The binder covers a mixed surface on the tail terminator of Bantamvirus: one face of a helix, a neighbouring run of strands and loops rich in acidic residues, and a loop bearing tryptophan and tyrosine. It is a nanobody, and it reaches this surface mainly through its binding loops, CDR1, CDR2 and CDR3. All structures and outcomes here are computed, so each verdict reflects a modelled interface rather than a laboratory measurement.

Target sequence: MSETTRARSDRRLEFLSSLLVTGVAAANYWAVDIDEVTVDHGEHGIVYLSVTLGPLEPCDFEPKAITLGDIEGALNLVKLGEIEFFNPGYRREPTAARMKLLDETDGWDSDYDAWDADCILQIAMFGEIAYG

Starting nanobody: QVQLVETGGGLVQAGGSLRLSCAASGNISSIVIMGWFRQAPGKQRELVAAILNRGATHYADSVKGRFTISRDNTKGSVYLQMNSLKPEDTAVYYCAAVQPGGPSLRFQYWGRGTQVTVSS

The predicted pose of the binder on its target:
């Protein structure tokens, strides 16, 4: 792999993991994290390759391991305009334009917030925003 | 911001146990990961254990089965129970924390450290 390609792969991995974990932190009102797969990353970092989420309310949904690929898939659905948002004007939404910029920069345009990440996590989990 | 204060370090004989505590203060509601690092003289600082938001845990291979990280939801504290201690566990132990929302999961906040010394 070229040095440029390898550097992008590291940043991509870090970004997707950060987005996943930010979403998990924001998801306390609908999910519990029950398992994970991790690797050590550099001197001061960690990468979560997946987090398994279960429901707070019994039988709301089946537990599922959410991978970095699932996060990437959720970003793609938003970028394609496949996701409907129902609370315009109350919160800033993860619009296709905003998510495209975020995804193209591997999170170096750090304008996303916990709400954006929660939405992405739900889309990864359910194909839609089901909570909140 | 966030301040982290470690307690519980000390001298213990091999085979003994210690329990480290880390108190977080400040804007702690946004912290997503808390963890313990250690640094022995002449070595690089290494991650020992980390705990995600709701209790998912990660351990270095060298401490699995001997160390347990836990979190007190009522106090916002994190703990490291260290059992079956070995001389190679001798190090300064640091509490550390990650805030989410950046391009990576990097530990941004650090305590001053607490010395753990395991005598043979």
């Amino acid at each position: 792999m070229s040095e440029t390609t390898r550097a992008r792969s590291d940043r991509r991995l870090e970004f997707l993991s950060s987005l996943l974990v930010t979403g998990v932190a924001a998801a306390n009102y609908w999910a519990v994290d029950i398992d994970e797969v991790t690797v050590d990353h550099g001197e001061h970092g960690i990468v979560y390759l997946s987090v398994t989420l279960g429901p707070l309310e019994p039988c709301d949904f089946e537990p599922k391991a959410i991978t970095l690929g699932d996060i990437e898939g959720a970003l793609n659905l938003v970028k394609l305009g496949e996701i409907e948002f129902f609370n315009p004007g109350y919160r800033r939404e993860p619009t296709a334009a905003r998510m495209k910029l975020l995804d193209e920069t591997d999170g170096w345009d750090s304008d996303y917030d916990a709400w954006d990440a929660d939405c992405i996590l739900q889309i990864a989990m359910f194909g839609e925003i089901a909570y909140g | 911001q966030v301040q982290l204060v470690e307690t519980g370090g000390g001298l213990v004989q091999a085979g003994g146990s210690l329990r480290l505590s880390c108190a977080a203060s400040g804007n702690i509601s946004s912290i997503v990961i808390m963890g313990w690092f250690r640094q022995a003289p002449g070595k690089q600082r290494e991650l020992v254990a980390a705990i995600l938001n709701r209790g998912a845990t990660h351990y270095a291979d060298s401490v699995k089965g001997r160390f347990t990280i836990s979190r007190d939801n009522t106090k916002g504290s994190v703990y490291l129970q260290m059992n079956s201690l070995k001389p190679e566990d001798t190090a300064v132990y640091y509490c550390a924390a990650v805030q989410p929302g950046g391009p990576s999961l990097r530990f941004q906040y650090w305590g001053r450290g607490t010395q753990v010394t395991v005598s043979s």

Residues are numbered sequentially along each chain, without an antibody numbering scheme. All mutations are in the binder, and each variant is built on, and compared with, the best design so far.

## Variant 1: P103R

Pro103 in CDR3 lies against target Gly107 and Trp108 and shares a backbone hydrogen bond with target Phe15. With P103R, predicted binding is improved, and the mutation is carried forward. Arginine keeps the same contacts, while CDR2 gains others with target Val21, Val24 and Asp33. Removing the proline ring may let the binder settle differently, though the local contacts do not explain the gain.

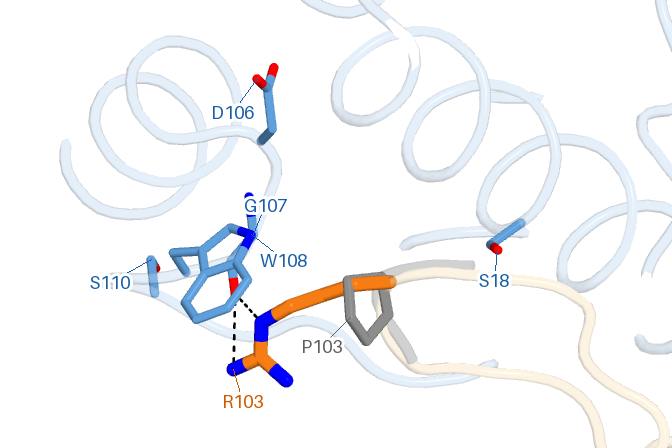
P103R near target Gly107 and Trp108, with the old side chain in gray, the new one in orange and target residues in blue. Only one of the repeated predictions is pictured each time, with dashes for its possible hydrogen bonds; a bond that most other predictions lack is treated as absent in the text.

## Variant 2: V32Y/H58Q/R103W

Val32 in CDR1 packs against target Val21 and Ala25, His58 in CDR2 contacts target Thr38 and Ile46, and Arg103 rests on target Gly107 and Trp108. The variant is predicted to bind far worse. The model finds no reliable binding arrangement. The larger aromatic side chains may crowd the interface, but no single mutation can be blamed.

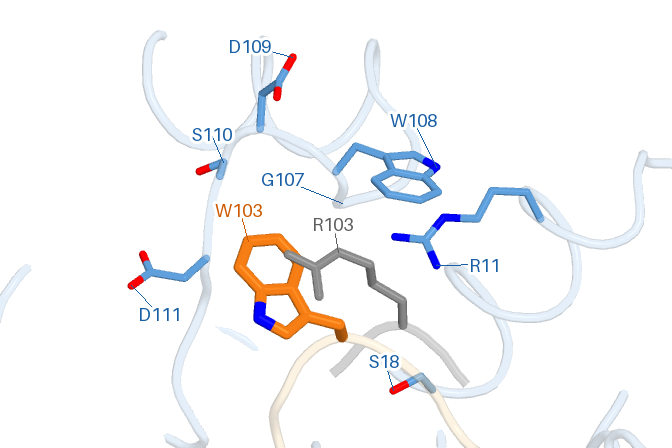
R103W with target Gly107, Trp108 and Asp109.

## Variant 3: A56Q

Ala56 in CDR2 touches target Asp35 and Glu36, and its backbone hydrogen-bonds to target Asp33. A56Q is predicted to be very harmful. The complex can no longer be modelled with confidence, possibly because glutamine needs more room than this close approach allows.

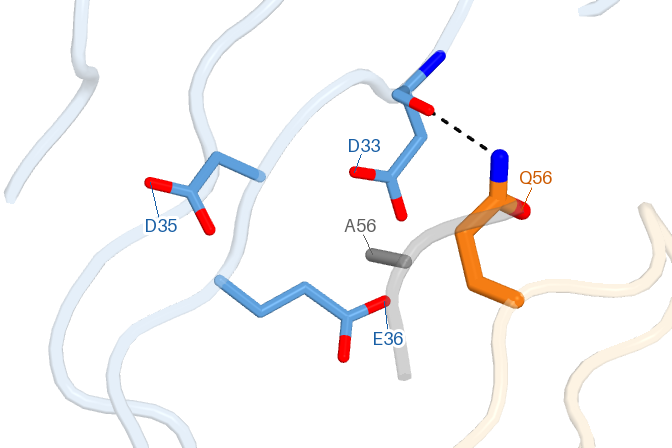
A56Q beside target Asp33, Asp35 and Glu36.

## Variant 4: N53D

Asn53 in CDR2 touches target Val24 and hydrogen-bonds to target Asn28 and Asp33. With N53D, the modelled interaction gets much weaker, and the binder's placement becomes uncertain. Aspartate has nearly the same shape as asparagine, so the likely problem is its negative charge beside target Asp33.

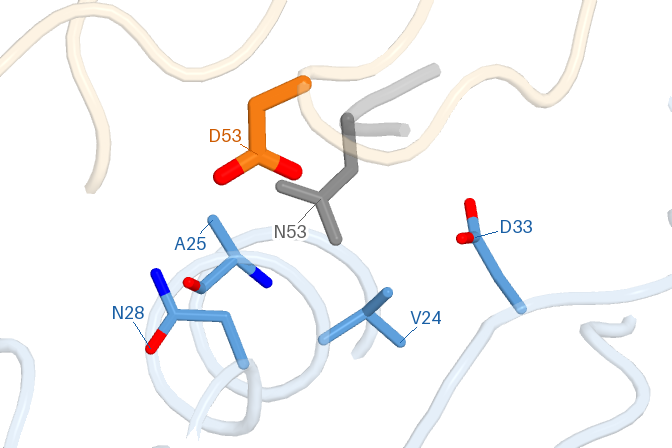
N53D among target Val24, Asn28 and Asp33.

## Variant 5: R54M/S104E/L105Y

Arg54 in CDR2 hydrogen-bonds to target Asn28. In CDR3, Ser104 contacts target Glu14 and Ser18, while Leu105 packs against target Ser17, Ser18, Val21 and Tyr48. Predicted binding is greatly reduced. Met54 spreads over target Val24, Asn28 and Ala31 to Asp33, Glu104 touches only target Ser18, and Tyr105 moves toward target Glu14 and Gly45 to Val47. Losing the leucine's hydrophobic packing and adding an acid near target Glu14 are both plausible costs.

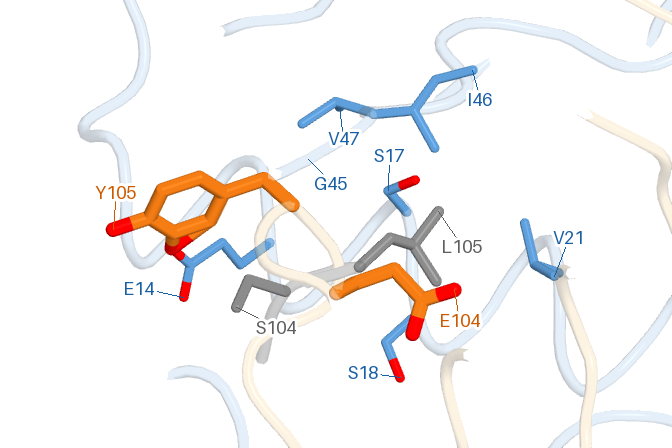
L105Y and S104E near target Glu14, Ser18 and Val21, with the old binder overlaid on the new pose.

## Variant 6: R103Y

Arg103 packs against target Gly107 and Trp108, with a backbone hydrogen bond to target Phe15. R103Y is predicted to bind far worse. Tyrosine retains these contacts, and binder Arg106 even gains a salt bridge to target Glu14, so the contacts leave the loss unexplained. Arginine's flexibility and positive charge may suit this acidic target loop better than an aromatic ring does.

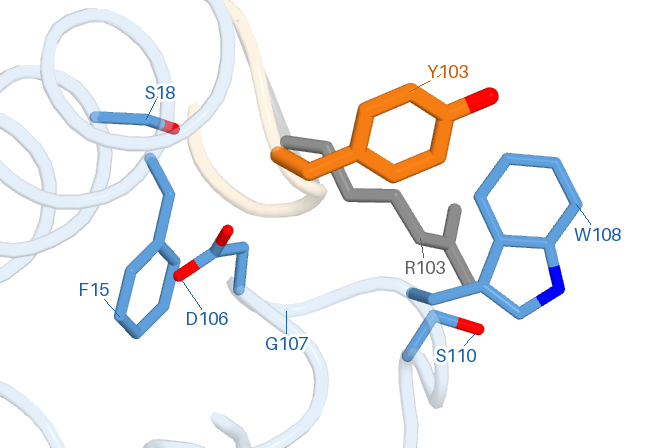
R103Y with target Phe15, Gly107 and Trp108.

## Variant 7: N53Q

N53Q lengthens the amide side chain that contacts target Val24, Asn28 and Asp33. The modelled interaction becomes much weaker. Gln53 only grazes target Ala25, Asn28 and Asp33, and neighbouring Leu52 and Arg54 also lose packing. The extra length probably spoils the fit of CDR2.

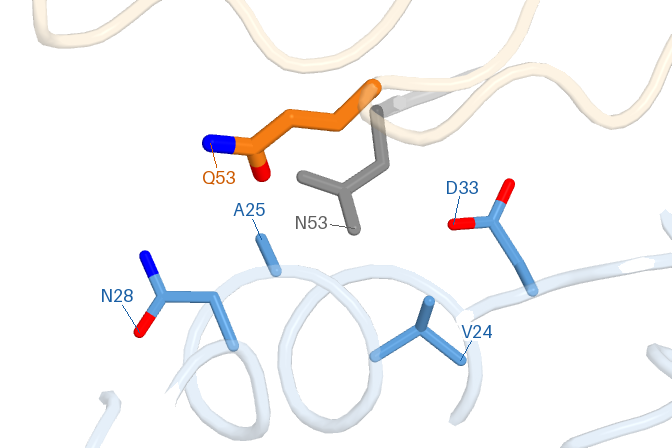
N53Q near target Ala25, Asn28 and Asp33.

## Variant 8: V32Y/R54E/G102S

Val32 sits on target Val21 and Ala25, Arg54 hydrogen-bonds to target Asn28, and the backbone of Gly102 in CDR3 hydrogen-bonds to target Tyr112. The combination is predicted to be very harmful, and no dependable complex emerges. Glutamate near target Asp33 is one suspect and the bulk of Tyr32 another, but their effects cannot be separated.

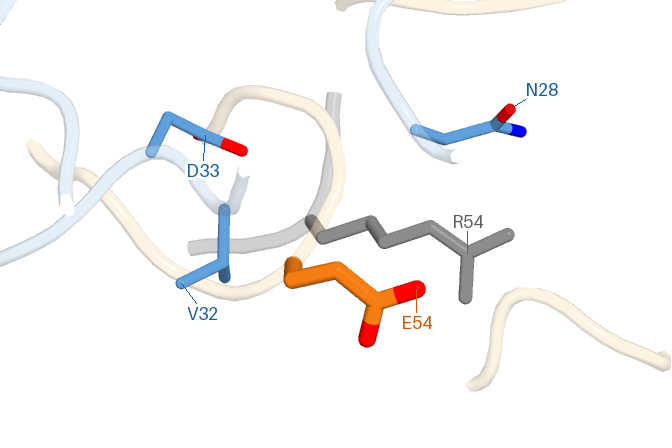
R54E beside target Asn28, Val32 and Asp33.

## Variant 9: G55F/H58Q/F107Q

Gly55 in CDR2 hydrogen-bonds to target Asp33, His58 contacts target Thr38 and Ile46, and Phe107 in CDR3 shares a backbone hydrogen bond with target His44. Predicted binding is reduced. The binder shifts, with Phe55 reaching target Val32 and Gln58 lying along target Val37 to Val39, while Gln107 makes no stable contact. The new packing apparently fails to offset the lost contacts, which include those of Leu52 and Asn53 with the target helix.

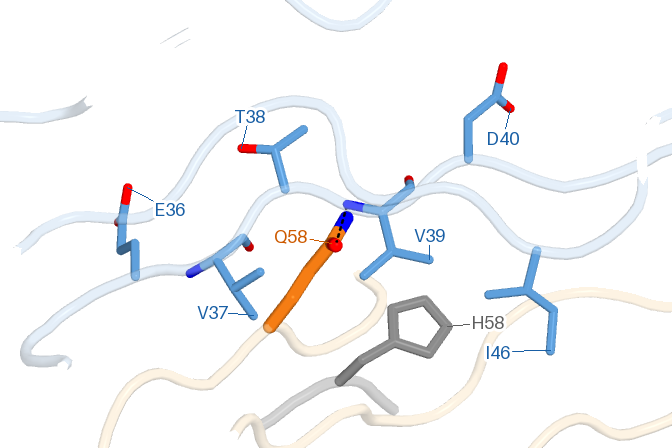
H58Q alongside target Val37, Thr38 and Val39.

## Variant 10: G55S

Gly55 engages target Asp33 through its backbone alone. G55S is predicted to be helpful and joins P103R in the best design so far. Serine keeps that bond and adds one from its hydroxyl to the backbone of target Asp33. This small polar side chain probably secures CDR2 against the strand without crowding it.

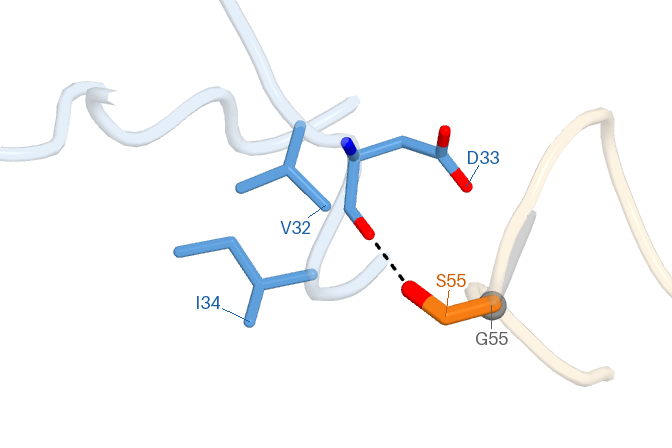
G55S next to target Val32, Asp33 and Ile34.

## Variant 11: N53L/R54Y/G102V

Asn53 and Arg54 both hydrogen-bond to target Asn28 and Asp33, and the backbone of Gly102 bonds to target Tyr112. The variant is predicted to bind better, and all three mutations are kept. Leu53 packs against target Ala25, Tyr54 against target Val32 and Asp33, and Val102 against target Gly107 and Tyr112. The backbone bonds at positions 54 and 102 survive, although Pro100 and Gly101 release target Thr22. Added nonpolar packing seems to outweigh the lost contacts, but the credit belongs to the set.

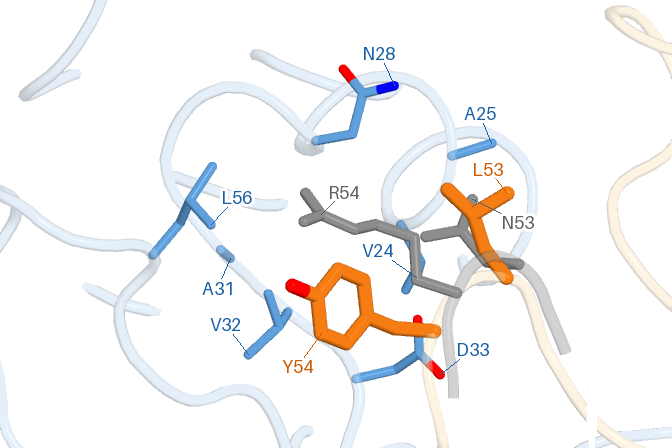
R54Y and N53L near target Ala25, Asn28, Val32 and Asp33.

## Variant 12: V32I/T57D/F107Y

Val32 touches target Val21 and Ala25, Thr57 in CDR2 pairs its backbone with target Asp35 and Val37, and Phe107 contacts target His44 and Ile46. Predicted binding falls sharply. Ile32 retains only target Ala25, and Tyr107 merely brushes target Ile46. Asp57 hydrogen-bonds to target Thr38 and Tyr48 but loses the original pairing and sits close to target Asp33 and Glu36. Charge repulsion probably contributes.

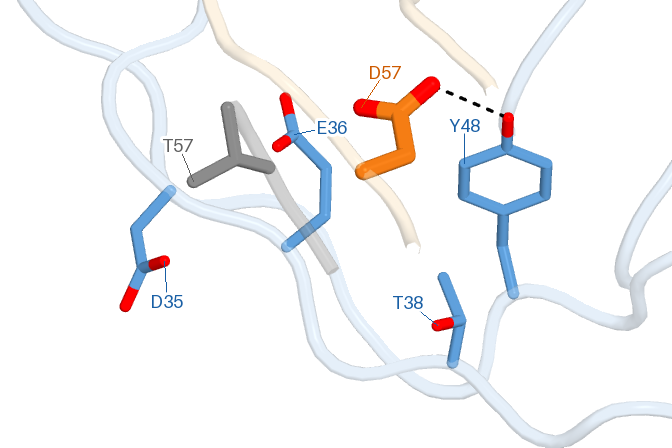
T57D with target Asp35, Glu36, Thr38 and Tyr48.

## Variant 13: I33F/L105E/R106L

Ile33 in CDR1 packs against target Val21 and Tyr48. Leu105 covers target Ser17, Ser18, Val21 and Ile46, whereas Arg106 only skims target Glu43 to Gly45. The modelled interaction gets far weaker. The binder repositions, with Phe33 on target Ile46 and Tyr48, Glu105 almost out of contact, and Leu106 on target Ser18, Val21 and Tyr48. That one leucine partly takes the other's place suggests this patch prefers a hydrophobic partner.

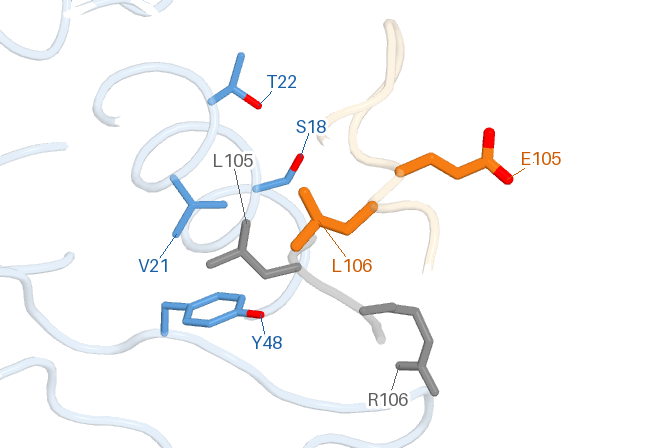
L105E and R106L near target Ser18, Val21 and Tyr48, with the old binder superimposed on the new pose.

## Variant 14: S55D

Ser55 hydrogen-bonds to target Asp33 through both its backbone and its hydroxyl. S55D is predicted to bind much worse. The backbone bonds remain, but the side-chain bond disappears, and binder Val32, Ile33 and Leu52 lose contacts with the target helix. Aspartate cannot donate a hydrogen bond as serine does, and it is probably repelled by target Asp33 and Asp35.

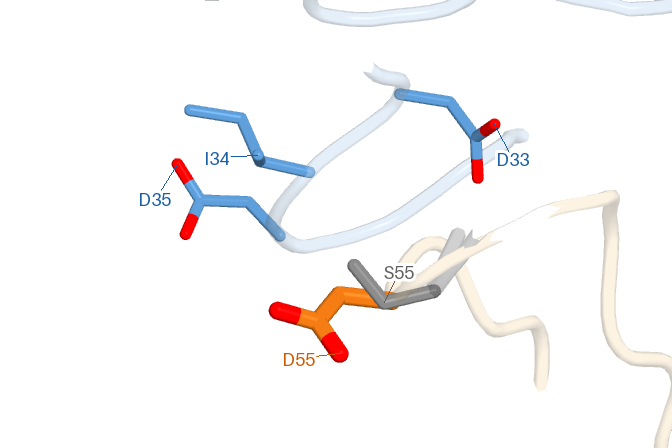
S55D beside target Asp33, Ile34 and Asp35.

## Variant 15: H58I

His58 hydrogen-bonds to the backbone of target Val37 and packs against target Val39. With H58I, predicted binding is strongly reduced. Isoleucine touches target Val37, Val39, Ile46 and Tyr48, but the hydrogen bond is gone and Leu52 leaves target Val21. Broader hydrophobic contact appears to be a poor substitute for histidine's fit here.

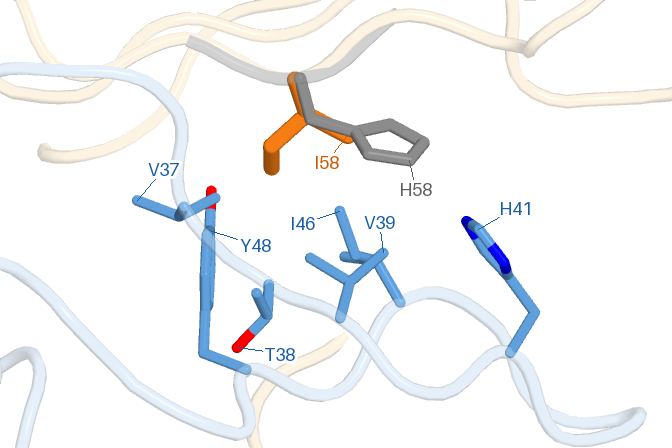
H58I among target Val37, Val39, Ile46 and Tyr48.

## What the predictions favor

The best design overall is variant 11, carrying N53L/R54Y/G55S/G102V/P103R. It is predicted to bind far better than the starting nanobody, and its interface is modelled with confidence.

Final nanobody: QVQLVETGGGLVQAGGSLRLSCAASGNISSIVIMGWFRQAPGKQRELVAAILLYSATHYADSVKGRFTISRDNTKGSVYLQMNSLKPEDTAVYYCAAVQPGVRSLRFQYWGRGTQVTVSS

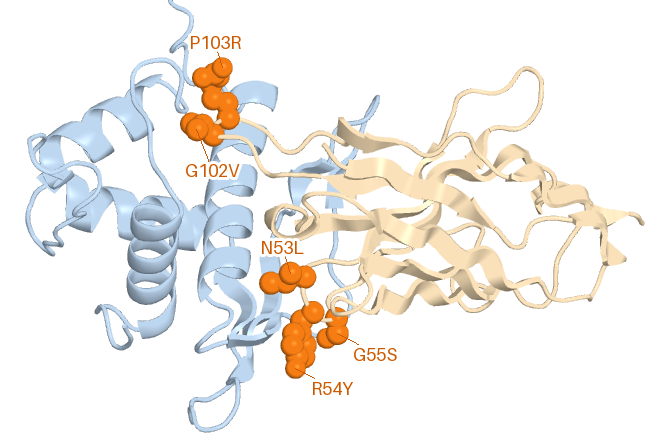
The final complex, with the target in pale blue, the binder in pale orange and side chains that differ from the start as orange spheres.

The predictions favor aliphatic side chains on the hydrophobic patch formed by target Val21, Ala25, Ile46 and Tyr48. Binder Val32, Ile33, Leu52, Leu53 and Leu105 cover it, although changes that test this packing come in combination.

Along target Asp33 to Val39, they favor a close CDR2 fit built on backbone hydrogen bonds, with serine at binder position 55, a small residue at 56 and histidine at 58. Tyr54 adds packing, and framework Lys64 forms a salt bridge with target Glu36. In CDR3, Val102 and Arg103 meet target Gly107, Trp108 and Tyr112, while Phe107 contacts target His44 and Ile46.

The clearest thing to avoid is negative charge in CDR2: aspartate alone at 53 or 55 is predicted to be very harmful, and variants with acids at 54 or 57 also fare badly. The predictions likewise disfavor glutamine at 53 or 56, tyrosine at 103, and extra packing at 58 that comes at the expense of its hydrogen bond.